The target is a bacterial cell wall hydrolase SleB domain-containing protein.

Target sequence: MAPLLLTACGTDAGSQTVLPKPEMATSQPEYPEVKETPVQNVWTDEELEAMVLTLAGECYDDKEHDKRLVCEVILNRVSDGRFGDSVLEVVSAPNQFSGYWEQSREITENDYDVATEALEDWYGSGCEALSDYLFFVAGDNRENVFRCEY

Starting binder sequence: QPRRISLPADFAFDPSAPPAEQQRRARFVLRLLLRKAEQRGIGEAARAAVRRAIADVARGRALPDEIPVPDDGEVIELRPDGETGRLEVRIARQ

The predicted pose of the binder on its target:
């Protein structure tokens, strides 16, 4: 719900927890029996999905720093307000993030981890811009070039 | 004939992760399944069943290993493959 998304910024408690690195499952593990009490995130499932899909379409999997900076551009654009009022609006805007629409590779655990860490940092800062970057273009060495201006 | 979807979702099966993280990963995996089902033209009954499973996990339920699709007499089976690190999904008639 849109009003709830707007009020999630600046939520303190659980968003500050450092998430442990997941281990590869080698068998069919059983999830712990979880009580019926809902677990809330400060970010929405929609935000995380949109971020991860964009990374899989804009970045090579082994370029973790590149992925982090793409996450920063997306979230900085939301903080800025000129590019859309939500992660989904920013990445789905026409002609802005072709990778959101077409992934060149499968999603990986690293995509999930990088997007989650960027969202944790952004919400932890009160939805303040994480850096000055607002744009990027394809560069050399399978990396993007990041810019503050078009 | 059963339809199959393979997801890169082994990270959803880390029992050492905090319960909140396990829940987030389970919901993410099910949203990937929903997206793949839409791309593959999987019918509305199965997709609605996946949406219901997402809601159940959001309320604290564990990631299921089967999701019933009663309107079509089908079941969605979710089987992690520890060798590949993927989640193998099979949609088949009961």

All structures and binding outcomes here are computed predictions of how well the interface forms, and none has been tested by experiment.

The first design carries Q22M and L32M, which together are predicted to diminish binding sharply. In the starting binder's first helix, Gln22 has no lasting contact with the target, and Leu32 only grazes the target's Ile107. The mutant cannot be placed reliably on the target, and such sparse original contacts do not explain why. The starting sequence remains the working design.

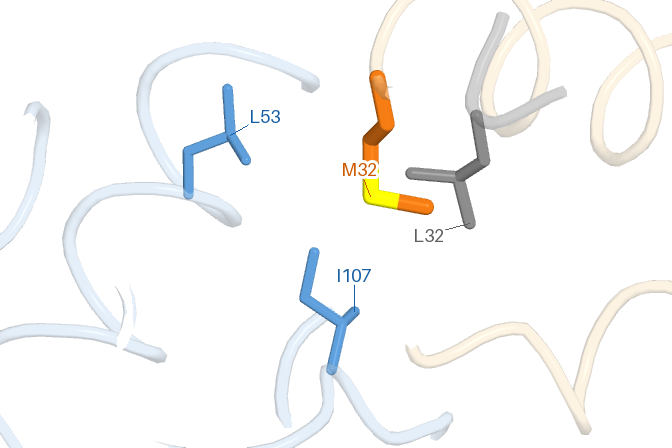
L32M near the target's Leu53 and Ile107, with the old side chain in gray, the new one in orange and target residues in blue. Dashes in these pictures mark polar contacts in a single prediction; the text goes by what most predictions agree on, which may be fewer bonds.

The next design combines D10L and A37M and is predicted to boost binding greatly. The binder's loop residue Asp10 sits close to the target's Glu109, so an uncharged leucine plausibly relieves repulsion between the acids. Neither Leu10 nor position 37 in the first helix, before or after mutation, holds a steady target contact. The binder shifts, its Arg25 and Arg35 gaining salt bridges to the target's Glu109 and Glu49 respectively, while its Gln23 leaves the target's Val39. Neither mutation can be credited alone, and both enter the working design.

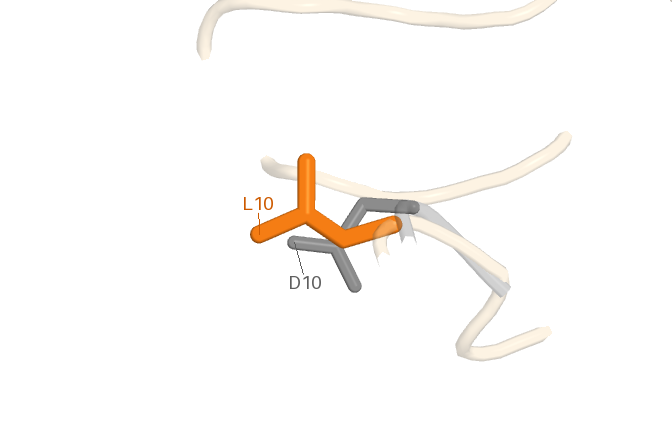
D10L, with the old binder superimposed on the new pose and no target residue near enough to draw.

Adding L32M and R35M is predicted to impair binding severely. In the working design's first helix, Leu32 rests against the target's Ile107, while Arg35 pairs with the target's Glu49 and leans on its Leu53. Methionine can mimic arginine's hydrocarbon stem but not its charge, which may be why no dependable pose emerges. L32M could also contribute, since both designs containing it fare poorly. The pair is dropped.

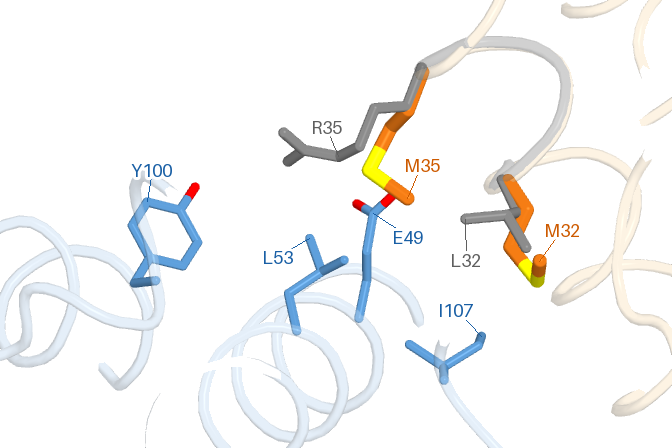
R35M and L32M overlaid on the earlier pose, beside the target's Glu49, Leu53, Tyr100 and Ile107.

A design with A62R and G82P is predicted to improve binding. Both positions lie in binder loops and make no persistent target contact before or after mutation, so although the pose shifts, the contacts leave the gain unexplained. Proline may stiffen a loop that glycine leaves flexible, and extra positive charge may suit an acidic target. The working design takes on both mutations.

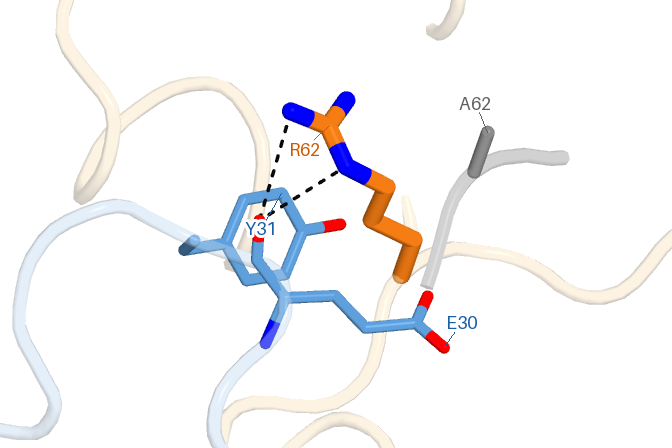
A62R, shown with the target's Glu30 and Tyr31.

Next come Q23E and L63P, a pair predicted to diminish binding substantially. In the binder's first helix, Gln23 has no stable partner, whereas Glu23 brushes the target's Val39. Loop position 63 stays out of contact. The binder moves, and its Arg25 loses a salt bridge to the target's Asp113. Added negative charge or a loop constrained by proline could be responsible, and neither mutation is kept.

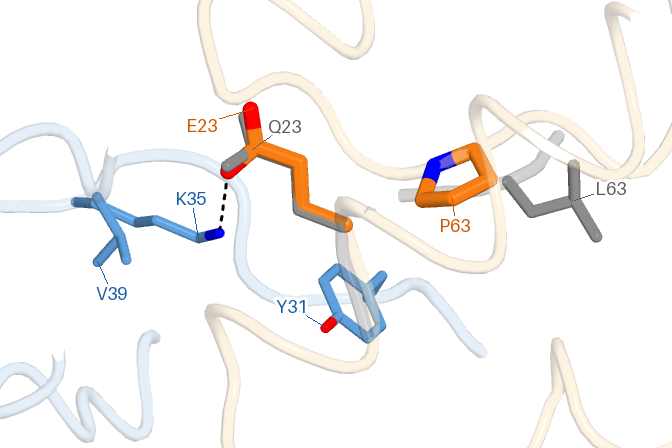
Q23E and L63P with the target's Tyr31, Lys35 and Val39, the old binder aligned to the new pose.

Together, P8R and F11R are predicted to impair binding heavily. Pro8, on the binder's first strand, lies against the target's Glu106 and Ile107, and Phe11, in the following loop, contacts the target's Ile107, Glu109 and Tyr112. With arginines there, no convincing complex forms in the model. Despite the nearby acids, this patch probably needs close nonpolar packing more than added charge. The working design is unchanged.

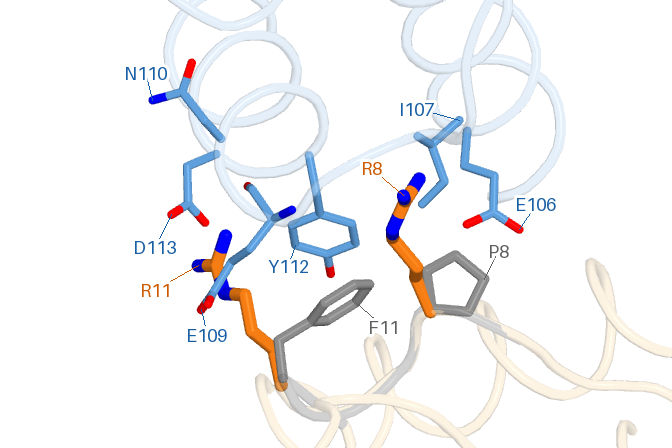
F11R and P8R placed on the earlier pose, among the target's Glu106, Ile107, Glu109 and Tyr112.

The design bearing R25Y and R27Y is predicted to diminish binding markedly. Both arginines project from the binder's first helix. Arg25 forms salt bridges with the target's Glu109 and Asp113 and lies against its Tyr112, while Arg27 both touches and pairs with the target's Asp45. Tyrosine offers bulk and hydrogen bonding but no positive charge, a likely reason the mutant's placement becomes uncertain. Both arginines stay.

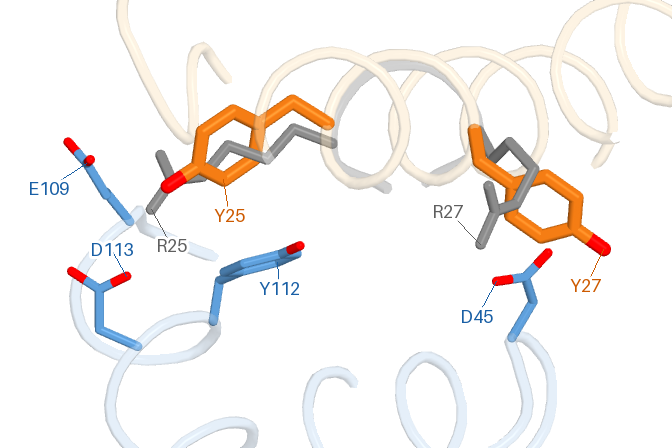
R27Y and R25Y mapped onto the earlier pose, with the target's Asp45, Glu109, Tyr112 and Asp113.

Pairing R31A with R62E is predicted to impair binding greatly. Arg31, in the binder's first helix, lies along the target's Asp45 and Glu49 and forms a salt bridge with the latter. Alanine has neither the reach nor the charge for this. The binder's Arg62 has no regular partner, but reversing its charge could further discourage approach to an acidic surface. The design yields no trustworthy pose and is set aside.

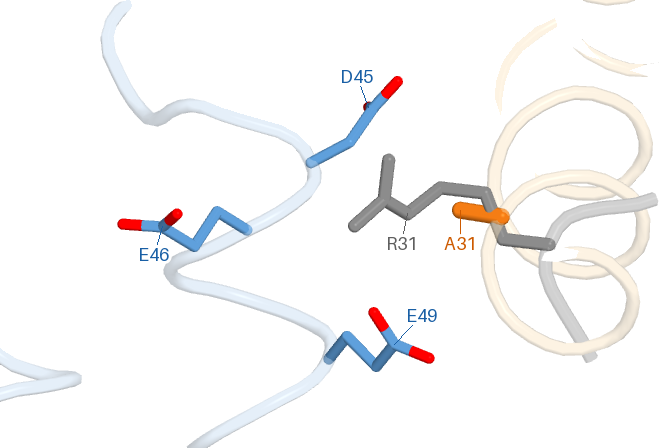
R31A beside the target's Asp45, Glu46 and Glu49.

With F11Y and R31W, the next design is predicted to diminish binding steeply. The binder adopts a different pose, in which Tyr11 lacks the contacts that Phe11 makes with the target's Ile107, Glu109 and Tyr112. Trp31 gives up arginine's salt bridge and settles against the target's Leu48, Glu49, Val52 and Tyr112, a surface that the binder's Phe28 covers in the working design. The new aromatic packing apparently comes at the expense of a better overall arrangement, and both mutations are discarded.

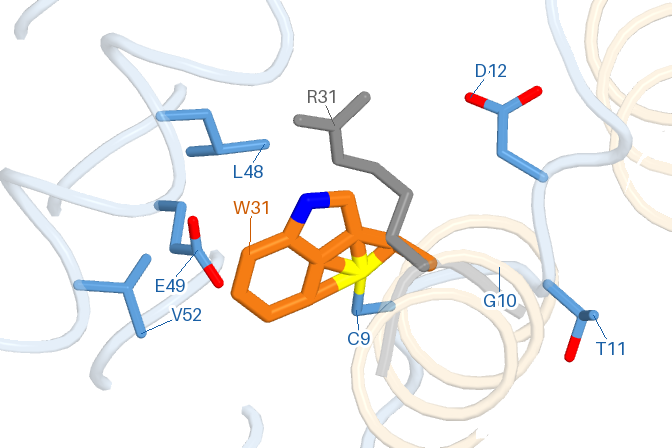
R31W with target residues including Leu48, Glu49 and Val52, the old binder superimposed on the new pose.

The mutations R24G and R31H are predicted to impair binding severely. The binder's Arg24 rests on the target's Trp43, and glycine removes that side chain while possibly loosening the first helix. Histidine, shorter than arginine and mostly neutral, is unlikely to preserve the salt bridge from the binder's Arg31 to the target's Glu49. The modelled complex is too uncertain to show new contacts, and the working design stands.

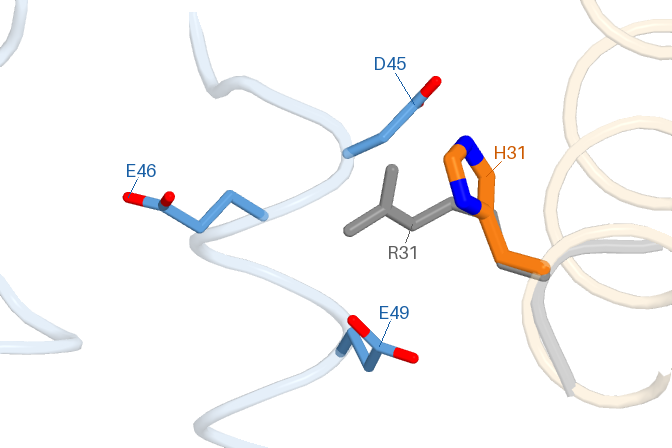
R31H set on the earlier pose, near the target's Asp45, Glu46 and Glu49.

Introducing F11L and P19I is predicted to diminish binding by a wide margin. Leucine keeps binder position 11 hydrophobic, but it may not span the target's Ile107, Glu109 and Tyr112 as the phenyl ring does. Pro19, early in the binder's first helix, has no sustained target contact, though it could help shape the backbone. No reliable pose results, and neither mutation is retained.

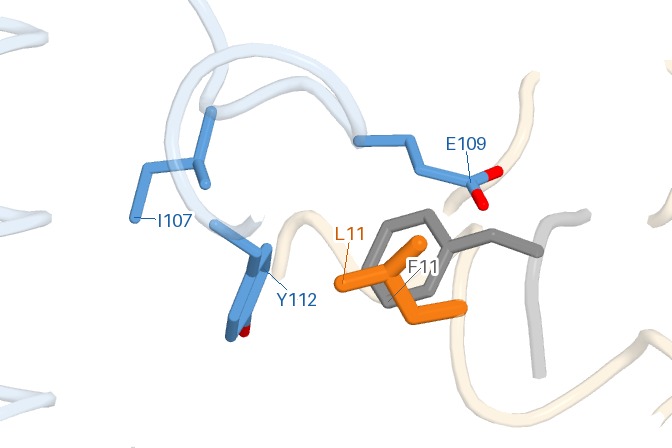
F11L alongside the target's Ile107, Glu109 and Tyr112.

Another design couples P8A with F11L and is predicted to impair binding strongly. Alanine offers less surface than the binder's Pro8 to the target's Glu106 and Ile107, and the complex again cannot be modelled with confidence. Every design replacing the binder's Phe11 so far fares badly, suggesting that its ring matters, although a second mutation always clouds the comparison. The working design keeps Pro8 and Phe11.

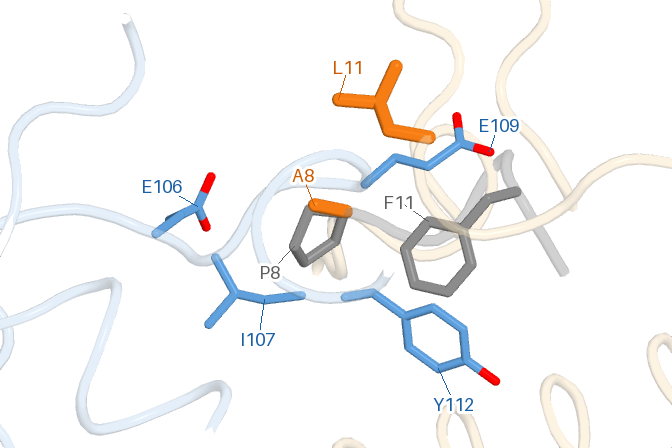
F11L and P8A overlaid on the earlier pose, with the target's Glu106, Ile107, Glu109 and Tyr112.

In combination, A20R and Q23K are predicted to diminish binding drastically. Neither Ala20 nor Gln23, both early in the binder's first helix, engages the target consistently, and the mutant has no well-defined placement. The contacts give no explanation, but the result cautions against assuming that any added positive charge helps against an acidic target. Both mutations are left behind.

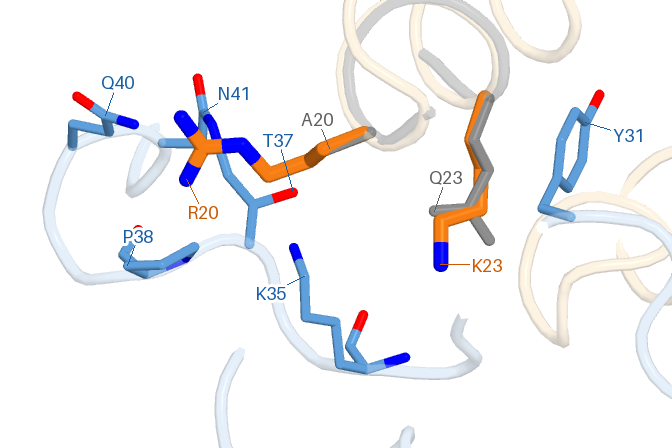
A20R and Q23K on the earlier pose, near target residues including Tyr31, Lys35, Gln40 and Asn41.

The design containing D56L and L63Q is predicted to impair binding considerably. Position 56 in the binder's second helix and position 63 in a loop lack steady target contacts with either the old or the new side chains, yet the pose shifts. An indirect effect on the binder's own shape is possible, though the contacts cannot show it. The working design stays as it is.

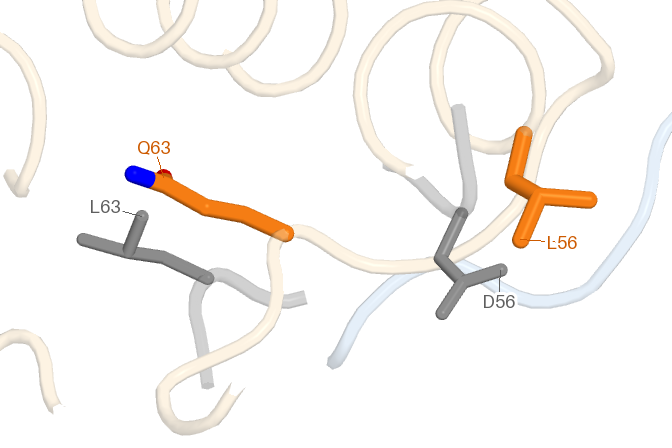
D56L and L63Q, with no target residue within drawing distance.

Making Q22N and R61K is predicted to diminish binding sharply. Both are conservative swaps, and neither Gln22 in the first helix nor Arg61 in a loop holds on to the target in the working design. Even so, the mutant finds no credible pose, for reasons the contacts do not reveal. It is not carried forward.

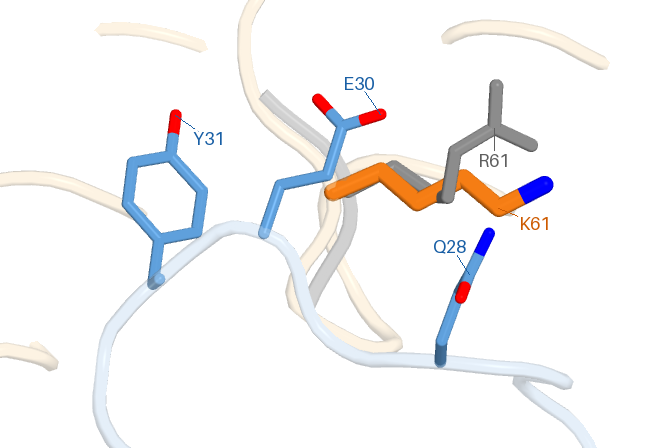
R61K mapped onto the earlier pose, beside the target's Gln28, Glu30 and Tyr31.

A design with Q22L and D56E is predicted to impair binding substantially. These positions, in the binder's first and second helices, have no lasting target contact in either version. The pose shifts without an evident cause at the interface, and the mutations are dropped.

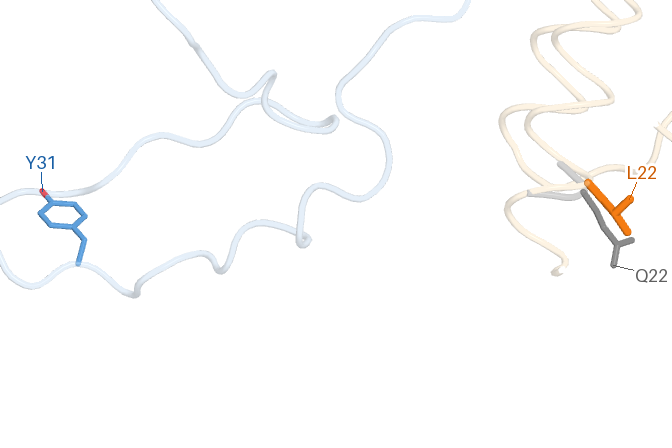
Q22L, shown with the target's Tyr31.

The best design overall is the working design carrying D10L, A37M, A62R and G82P. These mutations are predicted to boost binding greatly over the start, and the interface is modelled with confidence.

Final binder sequence: QPRRISLPALFAFDPSAPPAEQQRRARFVLRLLLRKMEQRGIGEAARAAVRRAIADVARGRRLPDEIPVPDDGEVIELRPDPETGRLEVRIARQ

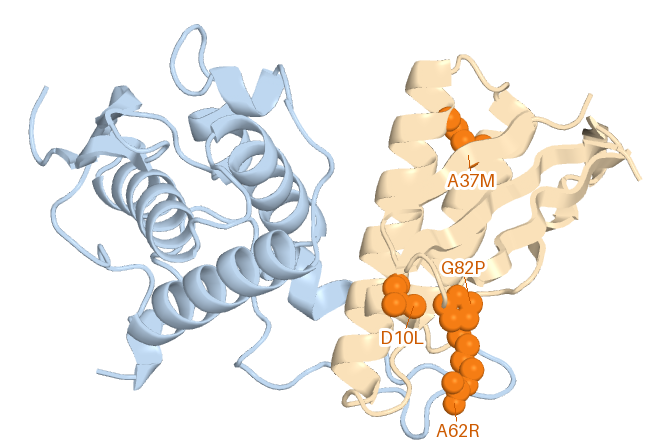
The whole final complex, with the target in pale blue, the binder in pale orange and the side chains that differ from the start as orange spheres.

Against this target, the predictions favor a hydrophobic center bordered by well-placed arginines. At the center, the binder's Phe28 covers the target's Leu48, Glu49, Val52, Ile107 and Tyr112, while the binder's Pro8, Phe11 and Leu32 gather around that same Ile107. Around them, binder arginines meet target acids: Arg25 with Glu109 and Asp113, Arg27 with Asp45, Arg31 and Arg35 with Glu49, and Arg86 with Glu106. The binder's Arg24 also rests on the target's Trp43, and its Glu21 hydrogen-bonds to the target's Tyr112. The case for Glu21, Phe28 and Arg86 comes from modelled contacts alone, since none is mutated.

The predictions also favor an uncharged residue over aspartate at binder position 10, together with Met37, Arg62 and Pro82, though these arrive in pairs and their separate contributions are unknown. They argue against replacing the binder's Pro8, Phe11 or Leu32, even with other nonpolar residues, and against trading its salt-bridging arginines for neutral side chains. Positive charge appears most useful where it meets a particular target acid, and a position without target contacts is not necessarily safe to change.